A surface that sets oily side chains beside charged ones poses a chemical problem: a binder has to cover the nonpolar groups without burying a charge that has no partner. The site studied here, on a Pseudomonas protein of the pyridoxamine 5'-phosphate oxidase family, was such a surface, and the binder was a nanobody (VHH). All structures and binding changes were computed rather than measured, and reflect how a predictive model judged each variant's interface.

Target sequence (possibly a single domain): MIEITADMEVIIKQAILSSVVTFNENGTPNVSLKASLTVVSGGLYFIDIASPQTILNLRLNPAVEINVIDITQRRGYRFKGRALILLSNEDEFLVIANWVRAANGPEHPVHHVIKIEATSITPLLSPARVYGQSSSKSK

Starting nanobody: DVQLQASGGGSVQAGGSLRLSCVASQNILDLLYMGWYRQVPGSQRERVALISEVLIDYAGSVEGRFTISRDNAKNSIYLQMNNLKPEDSAVYYCRAFRGRSYWGQGTQVTVSS

Backbone model:
């Protein structure tokens, strides 16, 4: 299992949205924006309230990519891996749902809890950020 | 990997008490949760009690009689079992969860009527 680093946690918290990419049955991509990506005790999760296509896709093919970007720093991370839709009778679901409610209020809806088993994590760096900062010749 | 060592099982008469202990090989503050589960031969393992930073939860059949607790300095959880009944007889397993489950060996609890 790939370790979620402290910097990744910071970036996830600073990002307002994450992009969750799944495969449609016909092989075309589907992208859903999620505000709920979070790290709890080294595990990576998001909750879903209103993305039925994302949930359908993950039931058929668990392959997933998630991008998070800190717009201010113009950097982020790409998480590639497999998604697990937790069953509501699982202890992991219960604990994560309660983490979400502790953070957002006791009536916050938790329809699906999706666990991400990352197989690859790579940094995302904006070429424009690097290019704009490489003005050393003008110094 | 988390290694778990459970202890404290034994035989008691109905109405008696036992205290189970489970020691983890790593800092339990890094775990998503720990818990106690029990299994009677031929049945599925069932949750008895669960403890995390945000939740303590009990099976309805043990609520009010059992208390789960943890001691972070000793990397341990405990199950205080009071007013034991014959239907509490089972092998009790400690579980820790961080990305996956880690299970202890189990300890037998036998309650005679």
């Amino acid at each position: 299992m790939i370790e979620i680093t402290a910097d990744m946690e910071v970036i996830i918290k600073q990002a307002i949205l994450s992009s969750v990419v799944t495969f449609n049955e016909n092989g075309t991509p589907n992208v859903s924006l999620k505000a709920s990506l979070t790290v709890v005790s080294g595990g990576l999760y998001f909750i879903d309230i209103a993305s039925p296509q994302t949930i359908l896709n993950l039931r058929l093919n668990p392959a997933v990519e998630i991008n998070v970007i800190d717009i201010t720093q113009r950097r982020g991370y790409r998480f590639k891996g497999r998604a697990l839709i937790l069953l509501s009778n699982e202890d992991e679901f219960l604990v994560i749902a309660n983490w979400v409610r502790a953070a957002n209020g006791p009536e916050h809806p938790v329809h699906h809890v999706i666990k991400i088993e990352a197989t690859s994590i790579t940094p995302l760096l904006s070429p424009a950020r690097v290019y704009g900062q490489s003005s050393s010749k003008s110094k | 990997d988390v290694q778990l060592q459970a202890s404290g099982g034994g035989s008691v008469q109905a109405g008696g008490s036992l205290r189970l202990s489970c020691v983890a090989s790593q800092n339990i503050l890094d775990l998503l949760y720990m818990g106690w589960y029990r299994q009677v031969p031929g049945s599925q393992r069932e949750r008895v009690a669960l403890i995390s930073e945000v939740l303590i939860d009990y099976a309805g059949s043990v609520e009010g009689r059992f208390t789960i607790s943890r001691d972070n300095a000793k990397n341990s959880i405990y199950l205080q079992m009071n007013n034991l009944k014959p239907e509490d007889s089972a092998v009790y397993y400690c579980r820790a969860f961080r990305g996956r489950s880690y299970w202890g060996q189990g300890t037998q609890v036998t309650v005679s009527s």

Residues are numbered sequentially along each chain, without an antibody scheme. The nanobody lay against a helical stretch of the target running from Asp91 to Ala102, and also reached the target's Val40, Ser41 and Lys115. Each step altered the parent sequence, meaning the best design up to that point, and was compared with it.

## Step 1: L32V

Binder Leu32, in CDR1, packed against the target's Val40, Ser41, Val95 and Ile96. For the L32V variant, the interface was predicted to bind far worse, and the parent was kept. No reliable pose emerged. Valine is shorter and branches closer to the backbone, so it probably could not span this largely nonpolar patch.

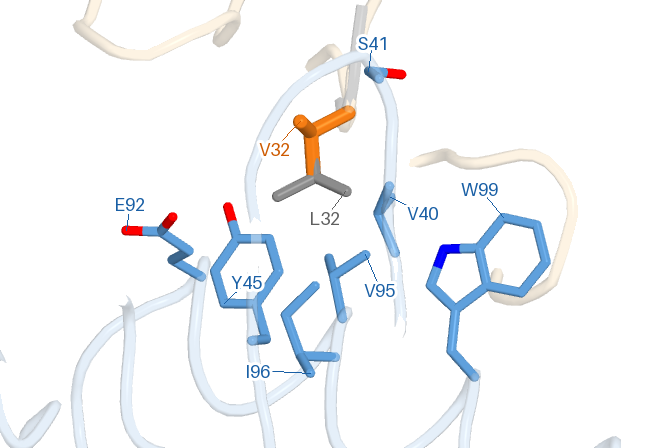
L32V near target Val40, Ser41, Val95 and Ile96, with the old side chain gray, the new one orange and target residues blue. Only one of the repeated predictions is pictured each time, with dashes for its possible hydrogen bonds; some don't hold up in repeat predictions, and the text doesn't count them.

## Step 2: S52P

Ser52, in the binder's CDR2, only grazed target Val95. After S52P, the predicted affinity was much lower, and the substitution was dropped. The nanobody could not be placed with confidence. So faint a contact hardly explains the loss, but proline restricts the backbone and may have distorted the loop.

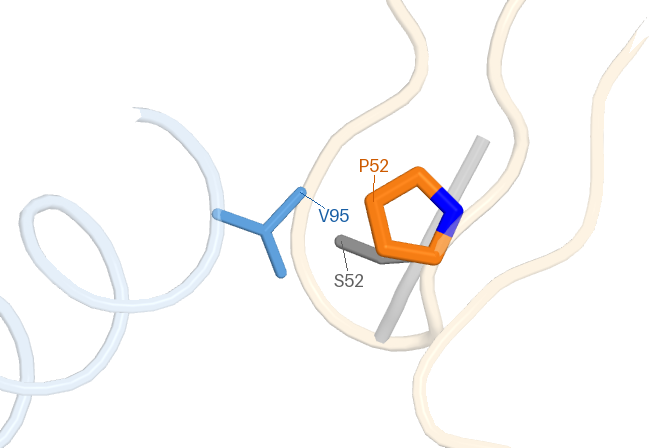
S52P beside target Val95.

## Step 3: D30Y

Asp30, in CDR1, made marginal contact with target Ser41. Benchmarked against the parent sequence, D30Y ranked about equally for predicted binding and was not adopted. Tyrosine also just brushed Ser41, while binder Arg47 lost its packing on target Asp91. Position 30 seemed too peripheral for its chemistry to matter much.

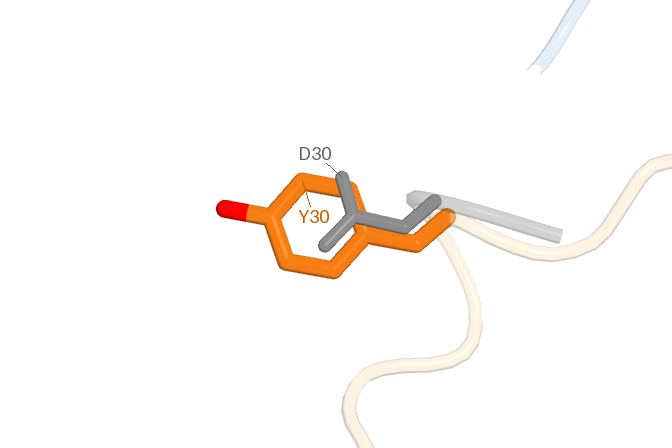
D30Y, with no target residue close enough to be drawn.

## Step 4: L32G and Y33W

Binder Leu32 covered the patch around target Val40 and Ile96, and its neighbor Tyr33 rested on target Asp91 and Val95. Taken together, L32G and Y33W appeared to disfavor modelled binding strongly, and both were discarded. There was no dependable pose. Removing the leucine side chain could have been enough, given step 1, but the bulkier tryptophan was not tested separately.

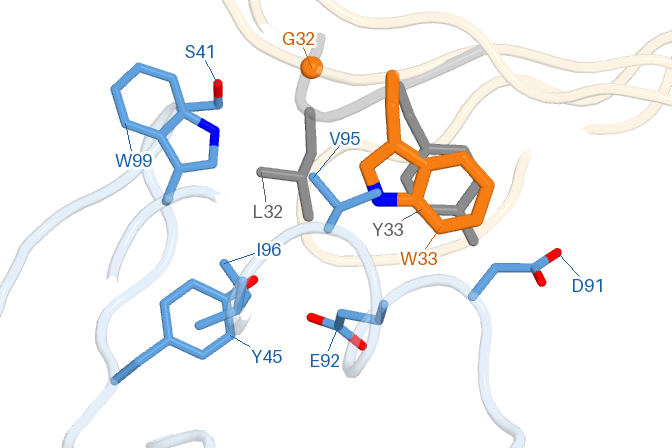
L32G and Y33W laid onto the parent's pose, near target Ser41, Asp91, Val95 and Ile96.

## Step 5: Y33K

This substitution replaced only Tyr33, the CDR1 ring lying over target Asp91 and Val95. The Y33K variant was predicted to bind the target far worse, so tyrosine stayed. Its placement was uncertain. Lysine could in principle pair with Asp91, but a flexible, charged chain was probably a poor replacement for a flat ring against Val95.

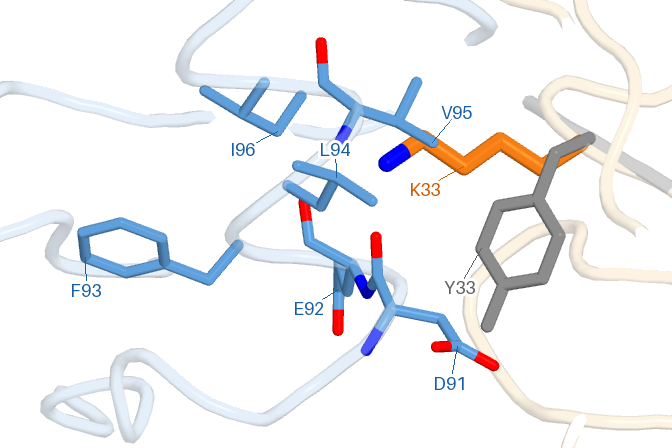
Y33K laid onto the parent's pose, near target Asp91, Glu92 and Val95.

## Step 6: S52F

Binder Ser52, at the edge of target Val95, was changed to phenylalanine. For the S52F variant, the computed interface was much poorer, and the parent stood. No convincing complex formed in the model. Together with S52P, this suggested a tight position that needed a small residue and an undistorted backbone, or perhaps the serine hydroxyl itself.

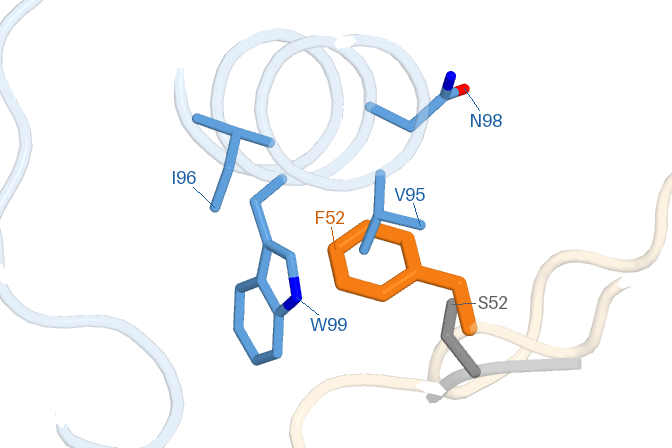
S52F laid onto the parent's pose, near target Val95, Ile96, Asn98 and Trp99.

## Step 7: V54Y

Val54, in CDR2, packed against the target's Asn98 and Trp99. After V54Y, the expected affinity was about the same, and valine was retained. Tyrosine kept those partners and reached target Ala102, while binder Arg47 stopped packing on Asp91. The ring evidently found room, but the wider contact brought no net gain.

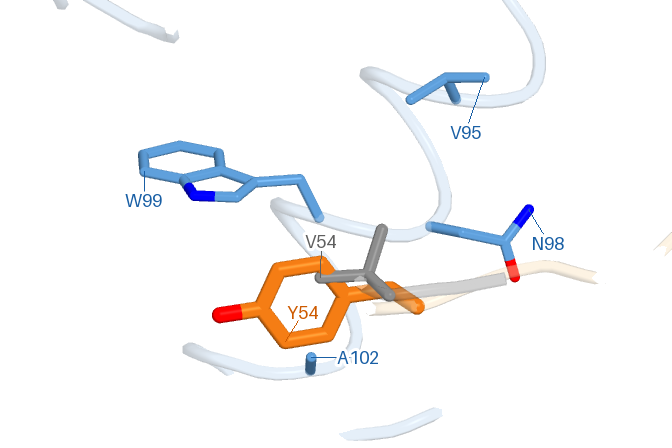
V54Y near target Asn98, Trp99 and Ala102.

## Step 8: V54M and G99I

Binder Val54 lay on target Asn98 and Trp99, while Gly99, in CDR3, made a backbone hydrogen bond to target Lys115. Against the parent sequence, the variant with V54M and G99I ranked far lower for predicted binding and was set aside. It had no trustworthy pose. Isoleucine's branching may have strained the backbone at position 99, or methionine may have fitted badly, and the pair could not separate these possibilities.

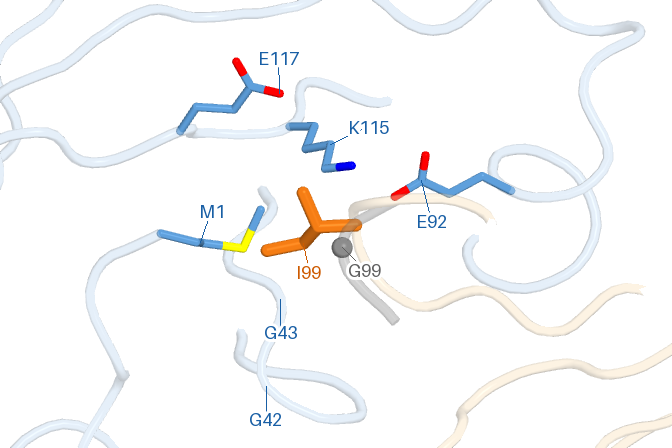
G99I laid onto the parent's pose, near target Met1, Gly42 and Lys115.

## Step 9: L55V and D57E

In CDR2, Leu55 packed on target Leu94 and Asn98, and Asp57 also touched Leu94. Together, L55V and D57E appeared to favor computed binding, and this variant became the parent sequence. Val55 kept Asn98 but traded Leu94 for Val95, while Glu57 stayed on Leu94. The shorter valine may have let the loop settle closer to the helix, with glutamate's extra methylene covering Leu94. Neither substitution could be credited alone.

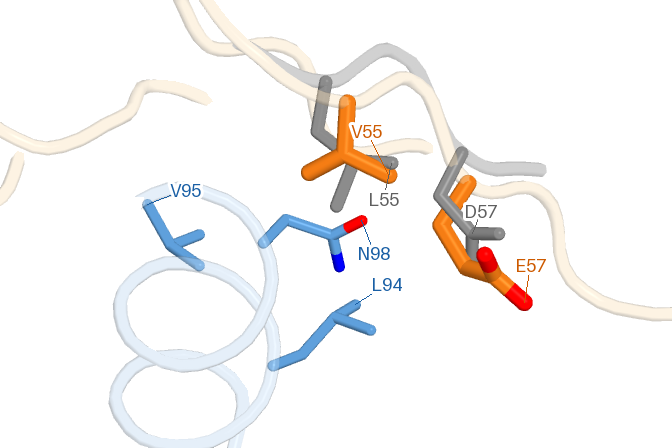
L55V and D57E near target Leu94, Val95 and Asn98.

## Step 10: V54I

Binder Val54 still rested on target Asn98 and Trp99. The V54I variant was expected to bind the target much worse and was not carried forward. Isoleucine kept the same partners, but the adjacent binder Val55 lost its contact with target Val95, hinting at a shifted loop. Size alone was an unlikely cause, since tyrosine had been tolerated in the earlier parent. The contacts only partly explained so large a drop.

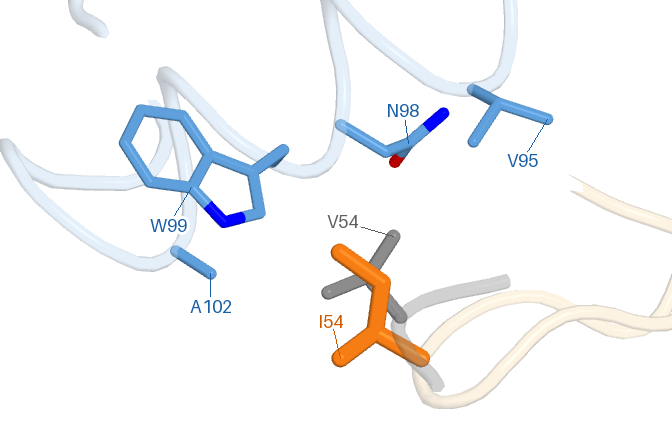
V54I near target Val95, Asn98, Trp99 and Ala102.

## Step 11: G99L

Binder Gly99 touched the target through its backbone hydrogen bond to Lys115. For the G99L variant, the interface was predicted to bind better, and it became the new parent. Leucine preserved that bond and added packing against target Met1 and Gly42, probably covering surface that glycine had left bare. Unlike the isoleucine in step 8, leucine branches away from the backbone, though that variant also carried V54M.

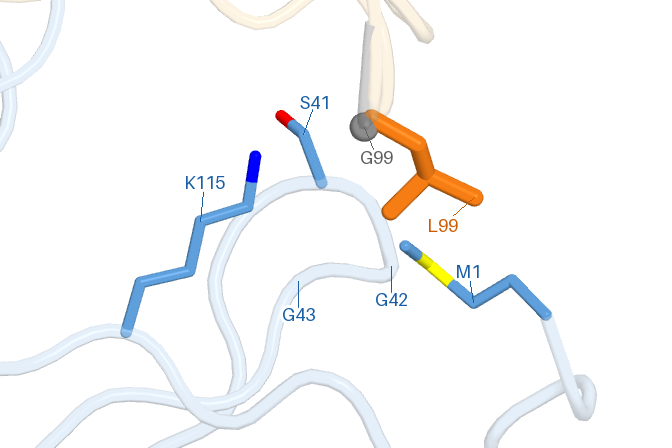
G99L near target Met1, Gly42 and Lys115.

## Step 12: L50R

Leu50, in CDR2, packed on target Asp91 and Val95. After L50R, the modelled affinity was far lower, so leucine remained. The prediction did not settle on a pose. Binder Arg47 and Arg95 had formed salt bridges with Asp91 from the start, so another arginine probably crowded like charges while removing nonpolar cover from Val95.

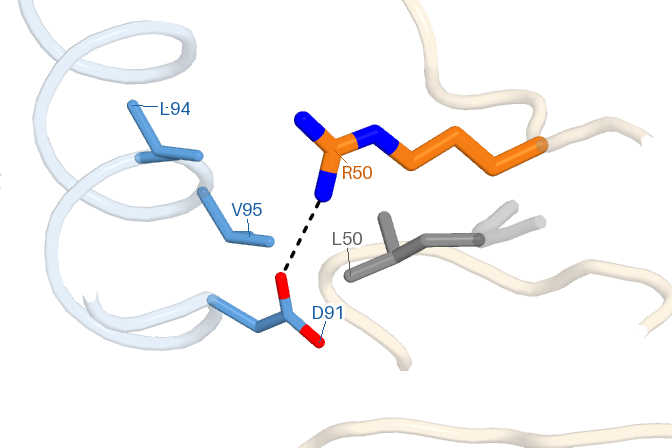
L50R near target Asp91, Leu94 and Val95.

## Step 13: S52R and R95K

By now binder Ser52 packed on target Val95, and binder Arg95, in CDR3, formed a salt bridge with target Asp91. Benchmarked against the parent, the variant with S52R and R95K ranked much lower for computed binding and was rejected. Its binding geometry was unresolved. A large residue at position 52 fitted the earlier pattern of losses there. Lysine's shorter reach might also have weakened the salt bridge, but it was not tested alone.

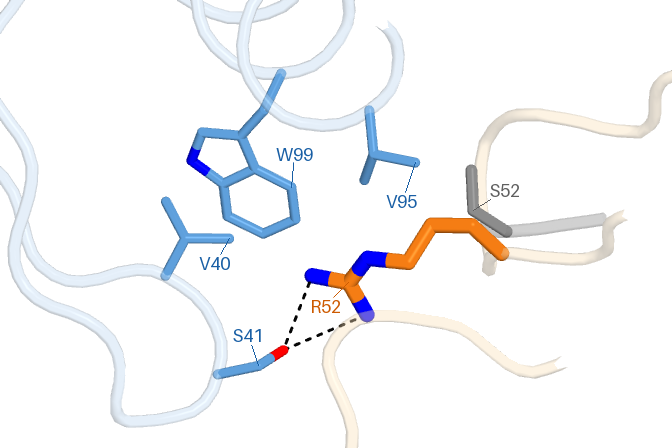
S52R near target Val40, Ser41, Val95 and Trp99.

## Step 14: F97N

Phe97, in CDR3, packed against target Glu92. Taken on its own, F97N appeared to favor predicted binding, and it entered the parent sequence. Asn97 made no lasting contact with the target, but binder Leu32 gained one with Glu92. The ring may have been shielding the carboxylate from water, and removing it may also have let Leu32 seat more fully.

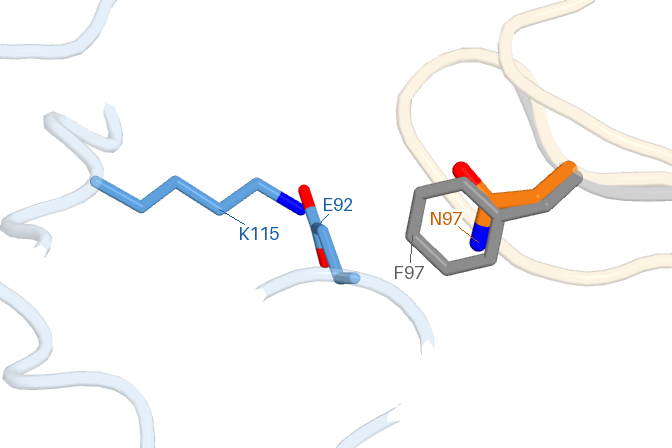
F97N near target Glu92 and Lys115.

## Step 15: R98K

In this parent, CDR3 Arg98 formed a salt bridge with target Glu3. The R98K variant was predicted to bind the target about as well, and arginine was kept. Lysine maintained the bridge, although binder Leu99 lost its packing on target Gly42. Positive charge seemed to matter more here than the shape of the group carrying it.

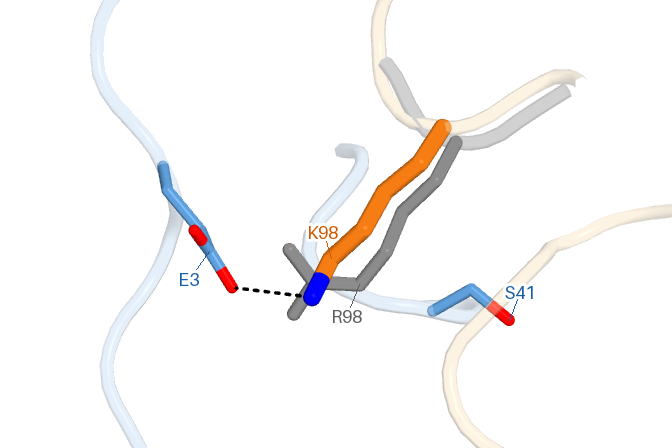
R98K near target Glu3 and Ser41.

## Step 16: Y33F and L50Q

Binder Tyr33 and Leu50 both lay on target Asp91 and Val95. With Y33F and L50Q, the modelled interface was far weaker, and neither substitution was retained. No credible pose was found. One change removed a hydroxyl near the aspartate and the other put a polar amide beside the valine, so either could have been responsible.

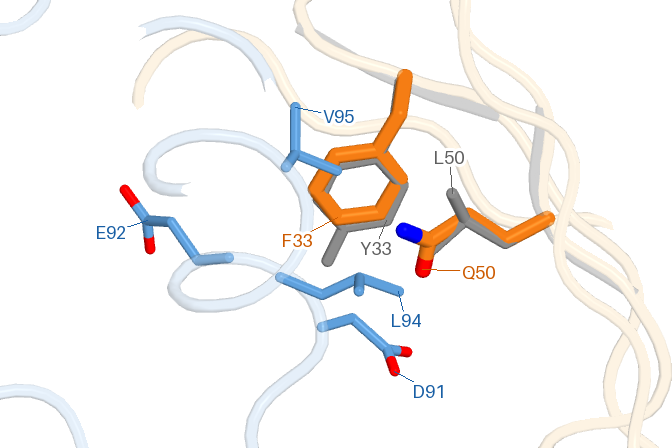
Y33F and L50Q laid onto the parent's pose, near target Asp91, Leu94 and Val95.

## Step 17: L99F

Binder Leu99 now packed on target Glu3 and Gly42 and kept its backbone bond to Lys115. After L99F, the predicted affinity was much lower, and the parent was unchanged. Phenylalanine held all those contacts and added target Met1 and Gly43, so the contacts did not explain the loss. The rigid ring may have fitted this surface less comfortably than leucine.

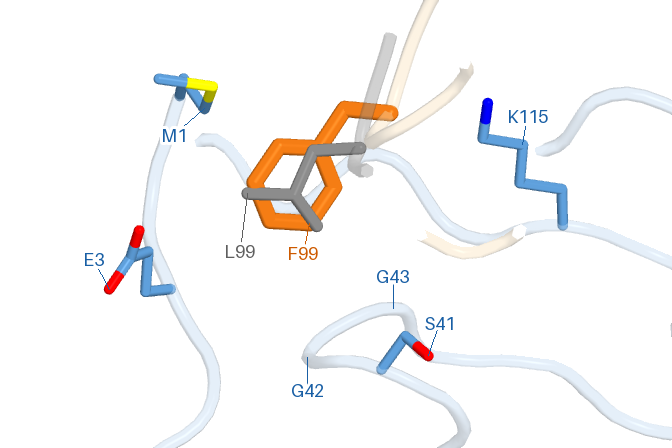
L99F near target Met1, Glu3, Gly42, Gly43 and Lys115.

## The resulting design

The best design was the one from step 14, carrying L55V, D57E, F97N and G99L. It was predicted to bind far better than the starting nanobody, with a confidently modelled interface.

Final sequence: DVQLQASGGGSVQAGGSLRLSCVASQNILDLLYMGWYRQVPGSQRERVALISEVVIEYAGSVEGRFTISRDNAKNSIYLQMNNLKPEDSAVYYCRANRLRSYWGQGTQVTVSS

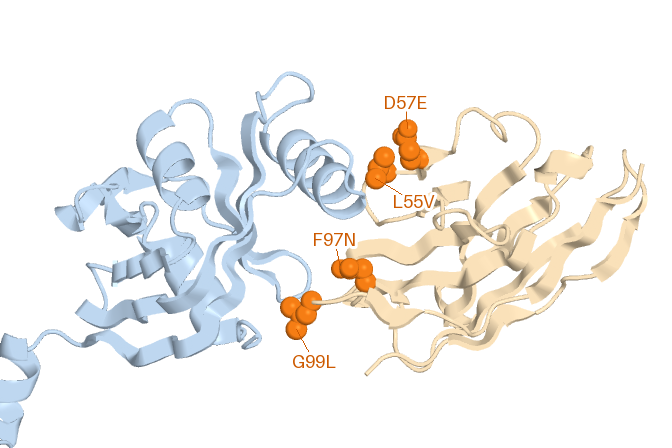
The whole final complex, with the target pale blue, the binder pale orange and the side chains that differ from the start as orange spheres.

## What the predictions favored

The interface centered on target Val95 and Asp91. Around Val95, the predictions favored close-fitting binder residues: leucine at 32, which also reached Val40 and Ile96, tyrosine at 33, leucine at 50 and a small serine at 52. Every variant altering one of these fared far worse, so shortening Leu32, enlarging or rigidifying position 52, and bringing charge onto this patch were the clearest things to avoid.

Target Asp91 was held by salt bridges from binder Arg47 and Arg95 and a hydrogen bond from framework Tyr37, though none was tested in isolation. Further along the helix, Val55 and Glu57 were favored as a pair. Position 54 accepted valine or, in the starting background, tyrosine, while isoleucine was strongly disfavored beside Val55.

In CDR3, the predictions favored a small polar asparagine over phenylalanine at 97, near target Glu92, and accepted either arginine or lysine at 98, facing target Glu3. At 99 they preferred leucine to both glycine and phenylalanine, with the backbone bond to target Lys115 intact. Throughout, a side chain's fit appeared to count for more than how much of the target it touched.